# Side-chain replacements in a minibinder against O-acetyl-ADP-ribose deacetylase

The target was O-acetyl-ADP-ribose deacetylase, an enzyme from Gammaproteobacteria. The site ran from a tryptophan-bearing loop, across neighbouring helices, to the C-terminal tail.

Target sequence: MSQIHLTWGNILKLRGDALVCPAHKHLIRGRGLSAQVYAQGGTELATQCDKQPECAVGEARLTNAYHLPVDYLLHTVTPQWSSGDQWGALAIGQLRHCYESVLRLAKERGLKCILFPALGAGTNRFPHSIAAHQALEVLNEHTTEFDQLTVCLHSPAALGEWKRIERRFFTV

The starting design was a helical minibinder of 75 residues: LFLLRLRRRRGGGGDEEEDEEAVEELAEEEFEIVMEEYKDQPKPTPEQLAKFKKALRAFYREVVENLLRRLRRRR

A model of the two together, with the target as the first chain:
């Protein structure tokens, strides 16, 4: 039984101490999950985000969650898969850094139950196999530091792919 | 099955060339998955593909190293 919980559905209906949200470097409202988070969090969230220093790719910022059903938001700037002449070559390592940054902040604040989307997937165009491997590598190194690490995928198909990677590389 | 193959290689000692063969197999497999998944997107240039293939090999080298490290910790 894994200490990492893989599920699918609407992540905004789950409860936890913090929700990880993909972010713009200036923490302005984006698309997808970001848009939903800002809509539900309200103007107080947007105001706090406007006060944050610029967040580089791979870095993270913590804010209050306001009207969301978690205590905090962990914003992280995820790399684009195809960027300039690199196409995917640089992005692989930068995605790992996102997970490391978020978990560092969560640990500093004593947060124990963390909700992750599939960082890098969707509008950032990471293949699920690579996104899953990076996530599981980092999360498995940190399971003893948290009560529960949850990844909530958009669909049963995405969940199936993440479970395939887990079984192949993370079950001994 | 993959983990069992690595365990057999480890048990025999001297595994460096066989680890690189596993890296090659994983990188090629992933390359095919990615190219199929992106078949409906603008085609990457040959230079972009070369950089991507190199990155995949490095990525899976790290994967194999970490997996072997985890196998050594479990006894």
């Amino acid at each position: 039984m894994s200490q990492i919980h893989l599920t699918w559905g609407n992540i905004l209906k789950l409860r936890g101490d913090a929700l990880v949200c993909p972010a713009h470097k200036h923490l302005i409202r984006g698309r997808g999950l970001s848009a939903q988070v800002y809509a539900q969090g309200g103007t107080e969230l947007a105001t706090q985000c406007d006060k944050q220093p610029e967040c580089a790719v791979g870095e993270a910022r913590l804010t209050n969650a306001y009207h969301l059903p978690v205590d905090y938001l962990l914003h992280t700037v995820t790399p684009q898969w195809s960027s300039g002449d690199q196409w995917g070559a640089l992005a692989i390592g930068q995605l790992r850094h996102c997970y490391e940054s978020v978990l560092r902040l969560a640990k500093e604040r004593g947060l124990k139950c963390i909700l992750f989307p599939a960082l890098g997937a969707g509008t950032n165009r990471f293949p699920h196999s690579i996104a899953a491997h990076q996530a599981l590598e980092v999360l498995n190194e940190h399971t003893t530091e948290f009560d529960q690490l949850t990844v909530c995928l958009h669909s049963p198909a995405a969940l199936g792919e993440w479970k395939r990677i887990e079984r192949r590389f993370f079950t001994v | 099955l993959f983990l069992l193959r690595l365990r057999r290689r480890r048990g025999g000692g001297g595994d460096e060339e066989e680890d690189e063969e596993a890296v090659e197999e994983l990188a090629e497999e992933e390359f095919e998955i990615v190219m199929e998944e992106y078949k409906d997107q603008p085609k990457p240039t040959p230079e972009q593909l070369a950089k991507f293939k190199k990155a995949l090999r490095a990525f899976y080298r790290e994967v194999v190293e970490n997996l072997l490290r985890r196998l050594r910790r479990r006894r």

Every structure and binding outcome described here came from prediction, and none was measured. Each mutant was made from the best binder available at that point, called the parent.

## Mutant 1: lysine 51 to tyrosine and valine 63 to glutamate

Carrying lysine 51 to tyrosine and valine 63 to glutamate, the binder was predicted to attach less firmly. In the parent's third helix, Lys51 formed a salt bridge with target Asp85, and Val63 lay against target His133 and Phe169. The mutant could not be placed reliably, so its contacts were unknown. Losing the salt bridge or pushing a carboxylate against an aromatic patch could each have been costly. The parent was retained.

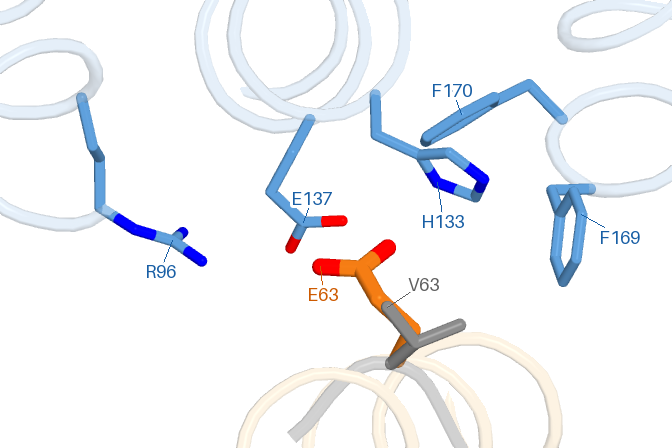
Valine 63 to glutamate, with the old side chain in gray, the new one in orange, and target Arg96, His133, Glu137, Phe169 and Phe170 in blue. The close-ups each come from a single predicted structure, whose polar contacts are dashed; the text follows the consensus of the predictions, so the two can differ.

## Mutant 2: phenylalanine 2 to glutamate

What phenylalanine 2 to glutamate did to predicted binding was essentially nothing. Phe2, in the binder's first helix, had rested on target Phe169, whereas the glutamate found no lasting partner. That aromatic contact therefore seemed dispensable, perhaps because other binder residues also covered Phe169. The replacement was not kept.

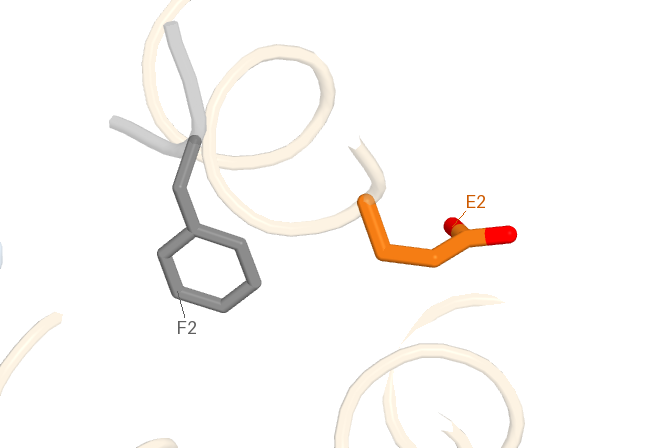
Phenylalanine 2 to glutamate, with the parent laid onto the new pose and no target residue near enough to draw.

## Mutant 3: glutamate 29 to leucine

According to the model, glutamate 29 to leucine likely diminished binding. Glu29 had reached from the binder's second helix to form a salt bridge with target Arg168. Leucine had no charge to offer and made no stable contact in its place. Other interactions also disappeared, including hydrogen bonds from binder Gln41 to target Arg125 and from binder Gln48 to the backbone of target Gly84. The charge pair may thus have helped seat the whole binder, and Glu29 stayed.

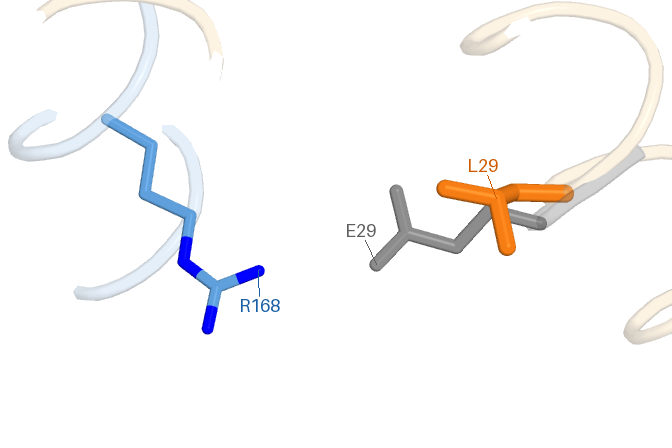
Glutamate 29 to leucine, beside target Arg168.

## Mutant 4: arginine 74 to histidine

What arginine 74 to histidine produced in the prediction was much the same binding as before. Either side chain, near the end of the binder's third helix, leaned on target Val172. The contact of binder Phe2 with target Phe169 and the salt bridge from binder Arg70 to target Glu137 both lapsed without evident cost, suggesting that neither was essential. The parent remained unchanged.

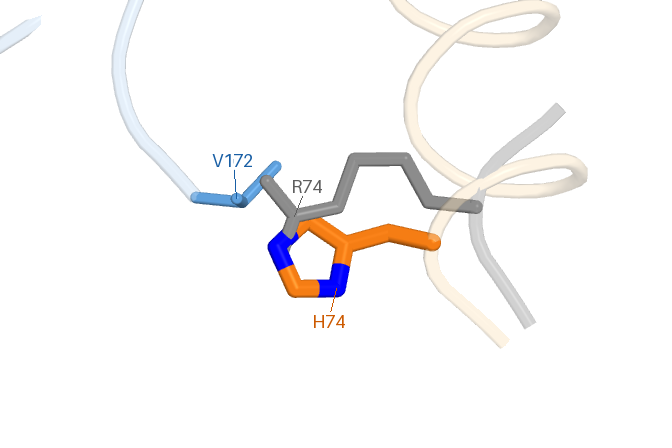
Arginine 74 to histidine, next to target Val172.

## Mutant 5: phenylalanine 59 to methionine

With phenylalanine 59 changed to methionine, the binder was expected to hold the target more firmly. The ring, midway along the third helix, had touched target Ile92, His133 and Gln134, while methionine touched only His133. Next door, however, binder Tyr60 gained a hydrogen bond to target His133 and contact with target Phe169. Binder Gln48 also moved its hydrogen bond from the backbone of target Gly84 to that of Asp85, and binder Arg70 lost its salt bridge.

A slimmer, flexible side chain plausibly let the helix settle better, even though it touched less of the target itself. This mutant became the parent.

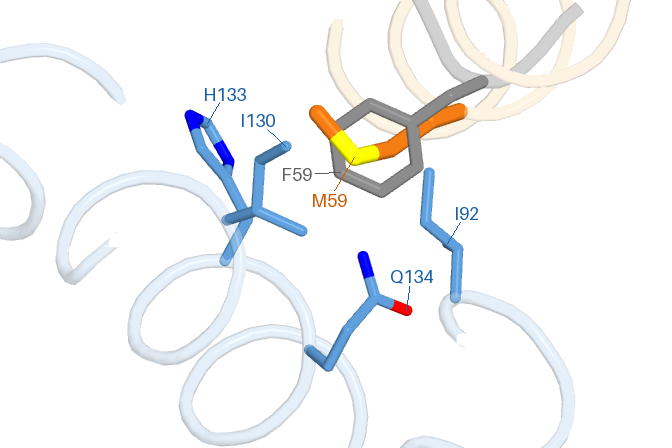
Phenylalanine 59 to methionine, among target Ile92, Ile130, His133 and Gln134.

## Mutant 6: glutamate 30 to tryptophan

Relative to the parent, glutamate 30 to tryptophan greatly reduced computed binding. Glu30, in the binder's second helix, had hydrogen-bonded to target Ser129 and lain against Ile130. The indole instead met target Ile92, Ile130, His133 and Gln134, and the binder shifted. Binder Glu29 lost its salt bridge to target Arg168, while binder Phe2 and Leu26 left target Phe169. The large ring apparently found room only by displacing a better arrangement, and it was discarded.

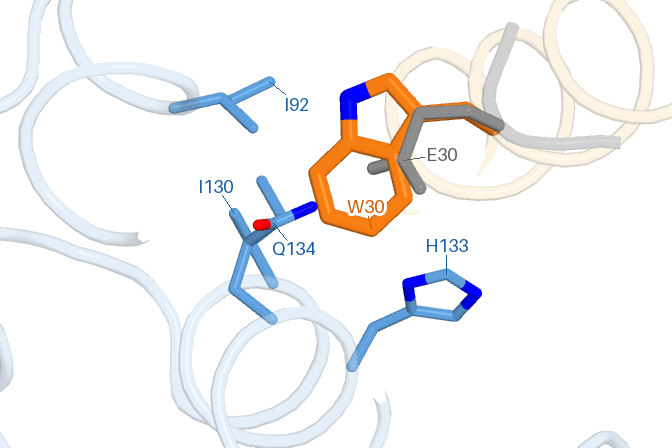
Glutamate 30 to tryptophan, with the parent laid onto the new pose, near target Ile92, Ile130, His133 and Gln134.

## Mutant 7: proline 44 to lysine and glutamine 48 to arginine

The model indicated that proline 44 to lysine with glutamine 48 to arginine likely weakened binding. In the binder's loop, Lys44 touched target Trp87 as the proline had. Early in the third helix, Arg48 formed a salt bridge with target Asp85, but gave up glutamine's hydrogen bond to that residue's backbone and its contact with Trp87. Farther off, binder Glu30 abandoned target Ser129 and Ile130 for Arg164, Arg168 and Phe169.

The new salt bridges evidently did not compensate. Either a looser loop or the longer side chain at 48 could have upset the fit, and neither replacement was kept.

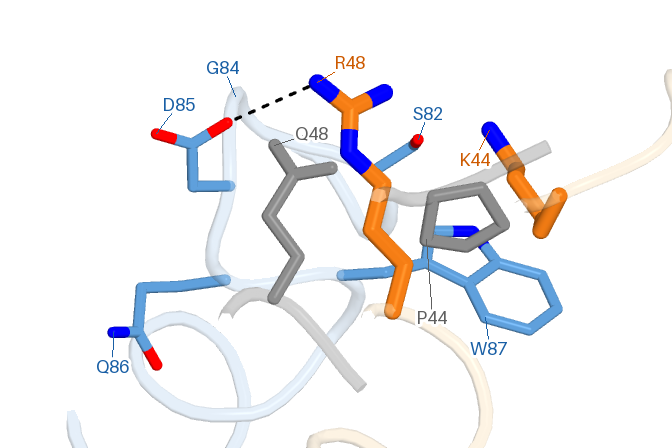
Glutamine 48 to arginine and proline 44 to lysine, by target Gly84, Asp85, Gln86 and Trp87.

## Mutant 8: leucine 26 to valine and tyrosine 60 to aspartate

Leucine 26 to valine with tyrosine 60 to aspartate produced far weaker predicted binding. Both original residues had touched target Phe169, from the second and third helices respectively, and the tyrosine had also engaged target His133. No dependable binding arrangement emerged for the mutant. Valine is shorter than leucine and less suited to a helix, while aspartate puts a charge where a ring had been, so either could have spoiled this patch. The parent stood.

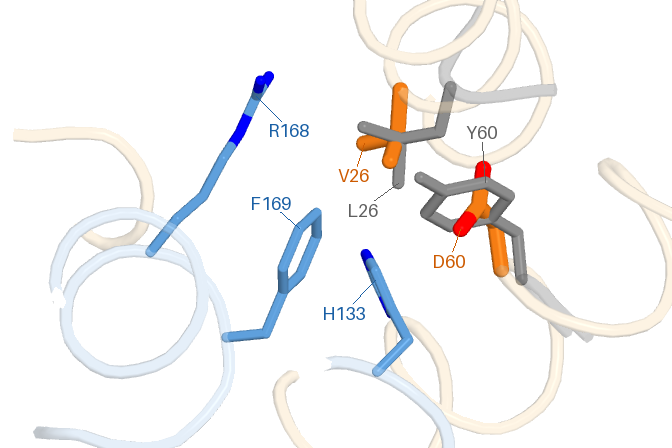
Tyrosine 60 to aspartate and leucine 26 to valine, with target His133, Arg168 and Phe169.

## Mutant 9: arginine 70 to tryptophan

Carrying arginine 70 to tryptophan, the binder was modelled as attaching less firmly. Arg70, late in the binder's third helix, had donated a hydrogen bond to the backbone of target Phe169 and lain along Phe170. Tryptophan contacted target Val172 instead, and binder Arg74 lost its own contact there. A long, flexible donor seemed to suit this part of the tail better than a rigid ring, and Arg70 was retained.

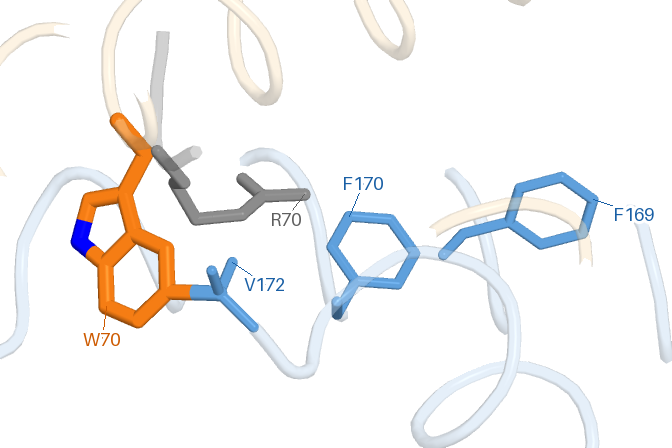
Arginine 70 to tryptophan, alongside target Phe169, Phe170 and Val172.

## Mutant 10: phenylalanine 52 to glutamine and tyrosine 60 to proline

What phenylalanine 52 to glutamine and tyrosine 60 to proline did to predicted binding was reduce it sharply. Binder Phe52 had nestled against target Trp81, Trp87 and Gly88, and binder Tyr60 against target His133 and Phe169. The model gave no trustworthy placement for the mutant. Aromatic rings had been removed from both patches, and proline may also have distorted the third helix, so the loss could not be assigned to one replacement. Both were dropped.

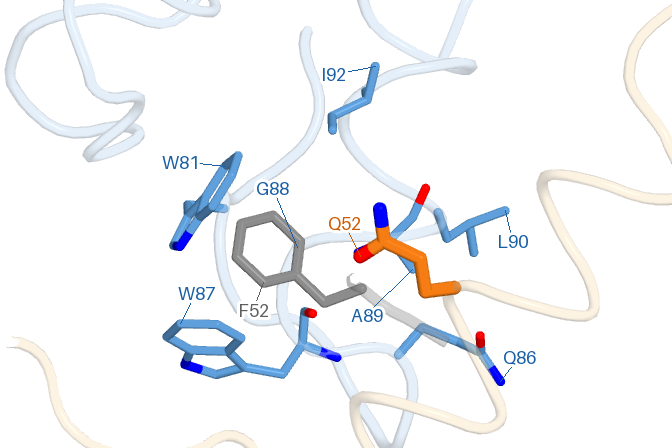
Phenylalanine 52 to glutamine, with the mutant laid onto the parent's pose, near target Trp81, Trp87, Gly88 and Ile92.

## Mutant 11: glutamine 41 to glutamate

From what the model said, glutamine 41 to glutamate likely had no real effect on binding. Gln41, in the binder's loop, had only grazed target Arg125, and glutamate turned this into a salt bridge. Such a pair in a loop may gain little more than it pays in lost hydration and mobility. The replacement was not carried forward.

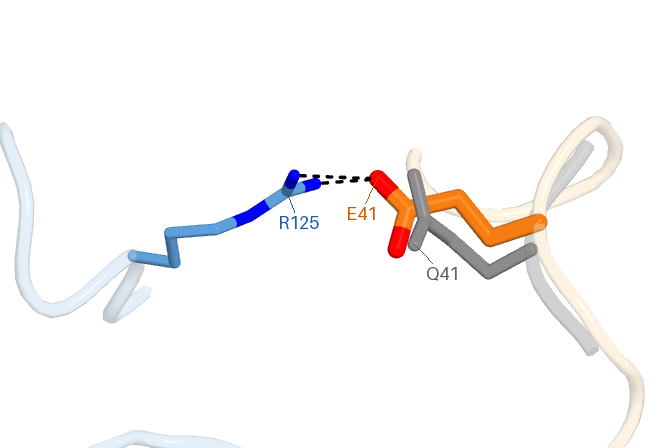
Glutamine 41 to glutamate, beside target Arg125.

## Mutant 12: glutamine 48 to phenylalanine and leucine 67 to phenylalanine

What glutamine 48 to phenylalanine and leucine 67 to phenylalanine produced was weaker computed binding. Binder Phe67 made fuller contact with target Phe169 than leucine had. Binder Phe48, though, could not hydrogen-bond to the backbone of target Asp85 and merely brushed Trp87. Binder Tyr38 also parted from target Trp81, and binder Glu30 left target Ile130 for the neighbourhood of Glu161 and Arg164. Losing the glutamine was a plausible cause, but so was added bulk at 67. The parent was kept.

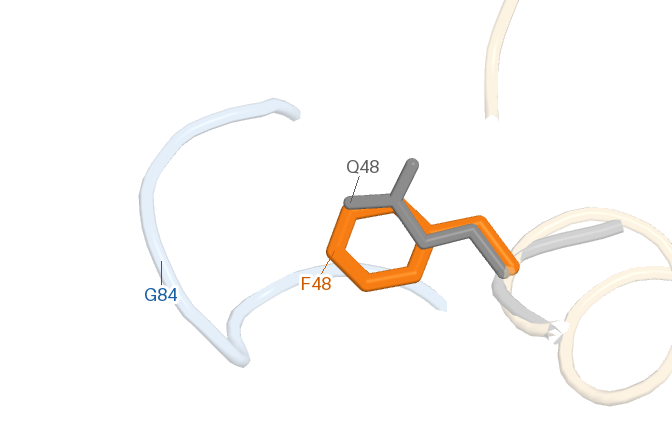
Glutamine 48 to phenylalanine, with the parent laid onto the new pose, near target Gly84.

## Mutant 13: leucine 1 to asparagine and tyrosine 60 to phenylalanine

With leucine 1 changed to asparagine and tyrosine 60 to phenylalanine, the binder was predicted to attach more firmly. Position 1 had no persistent target contact before or after. Binder Phe60 stayed against target His133 and Phe169, lacking only the hydroxyl and its hydrogen bond to His133. That bond was apparently unnecessary, and a plain ring may be cheaper to bury, but the contacts did not explain the gain or show which replacement supplied it. Both passed into the new parent.

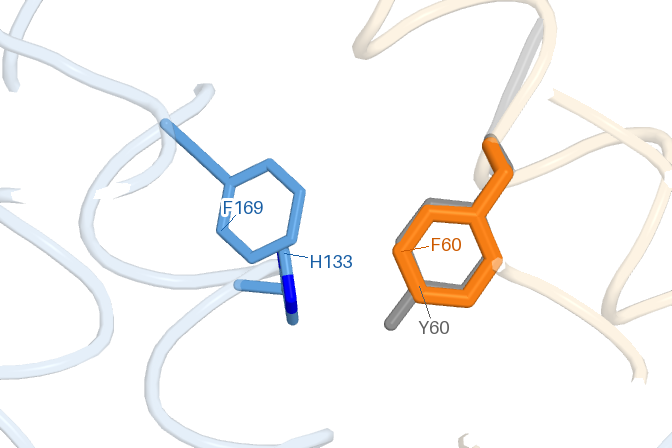
Tyrosine 60 to phenylalanine, with target His133 and Phe169.

## Mutant 14: glutamate 30 to tryptophan

Relative to this newer parent, glutamate 30 to tryptophan again cut predicted binding severely. The ring spread over target Ser129, Ile130, His133, Ile165 and Phe169, but the hydrogen bond to Ser129 was gone. Binder Phe52 lost target Ile130, and binder Arg70 let go of target Phe169 and Phe170. In both backgrounds, then, tryptophan touched more of the target while disrupting contacts elsewhere, probably because it was too bulky. Glu30 stayed.

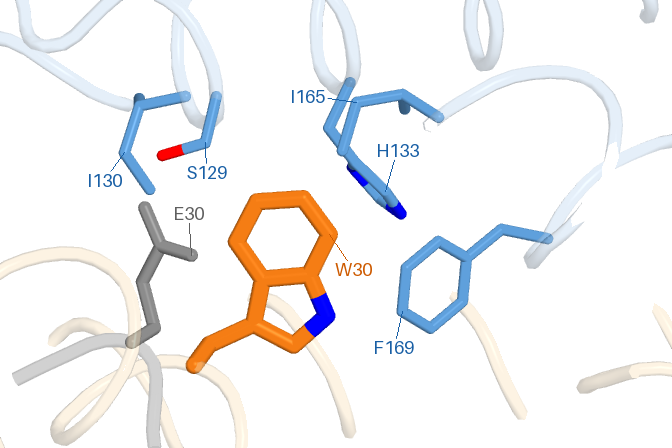
Glutamate 30 to tryptophan, among target Ser129, Ile130, His133, Ile165 and Phe169.

## Mutant 15: glutamate 62 to serine

By the model's account, glutamate 62 to serine likely left binding about the same. Glu62, in the binder's third helix, had formed a salt bridge with target Arg96 while sitting near the like charge of target Glu137. Serine removed both the attraction and the repulsion, and hydrogen-bonded to Glu137. These changes may have roughly cancelled, and the parent was retained.

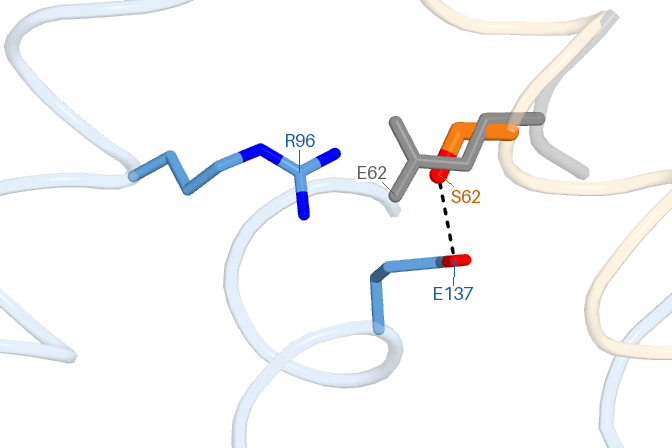
Glutamate 62 to serine, with target Arg96 and Glu137.

## Mutant 16: valine 63 to threonine

What valine 63 to threonine produced was tighter predicted binding. Valine had rested on target Phe169. Threonine, almost the same shape, kept that contact, added target His133 and Phe170, and hydrogen-bonded to His133 and Glu137. Nearby, binder Met59 reached target Gln134, and binder Arg70 exchanged its contact with target Phe170 for a salt bridge to Glu141.

A small, neutral hydroxyl seemed well suited to this border between aromatic and polar residues. The larger glutamate of mutant 1 would have brought a negative charge near target Glu137, although it was never tested alone. Threonine was kept.

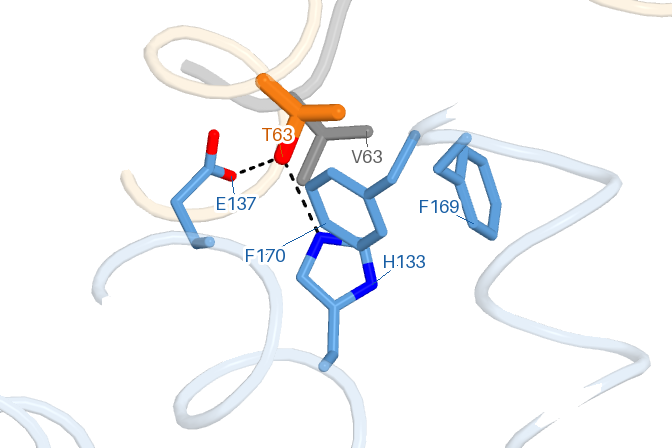
Valine 63 to threonine, with target His133, Glu137, Phe169 and Phe170.

## The final design

Mutant 16 was the best design overall, with far better predicted binding than the start and a confidently modelled interface. It carried leucine 1 to asparagine, phenylalanine 59 to methionine, tyrosine 60 to phenylalanine and valine 63 to threonine.

Final sequence: NFLLRLRRRRGGGGDEEEDEEAVEELAEEEFEIVMEEYKDQPKPTPEQLAKFKKALRAMFRETVENLLRRLRRRR

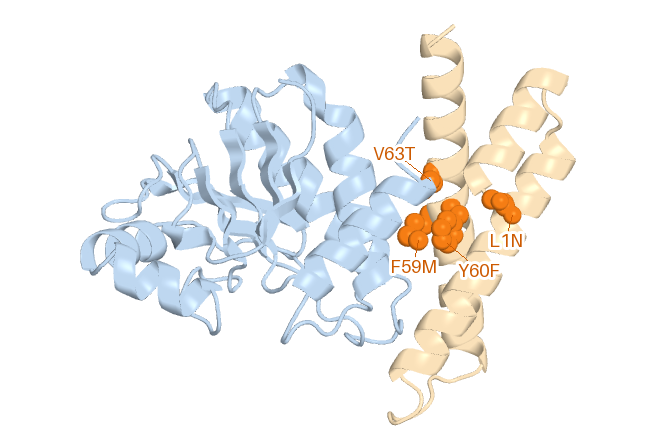
The final complex, with the target in pale blue, the binder in pale orange and the side chains that differ from the start as orange spheres.

## What this target wants from a binder

Around target His133, Glu137 and Phe169, the predictions favored a third helix presenting flexible methionine at 59, an aromatic ring at 60 and small, hydrogen-bonding threonine at 63. On the binder's second helix, they favored glutamates at 29 and 30, facing target Arg168 and Ser129 respectively. Near the target's tail, arginine was preferred to tryptophan at binder position 70.

At the target's Trp81 and Trp87 loop, the best model retained binder Tyr38, Pro44 and Phe52 for nonpolar contact, and Gln48 for a hydrogen bond to the target backbone. Support for these residues, and for the ring at 60, was less direct, since none was replaced alone. Binder positions 2, 41, 62 and 74 each tolerated the replacement tried.

The predictions argued against tryptophan at 30 or 70 and against leucine at 29. Less certainly, they disfavored acidic residues at 60 or 63, proline within the third helix and larger side chains at 48. Extra contacts or salt bridges did not by themselves improve predicted binding, and the gains came from modest replacements that largely preserved the surrounding interface.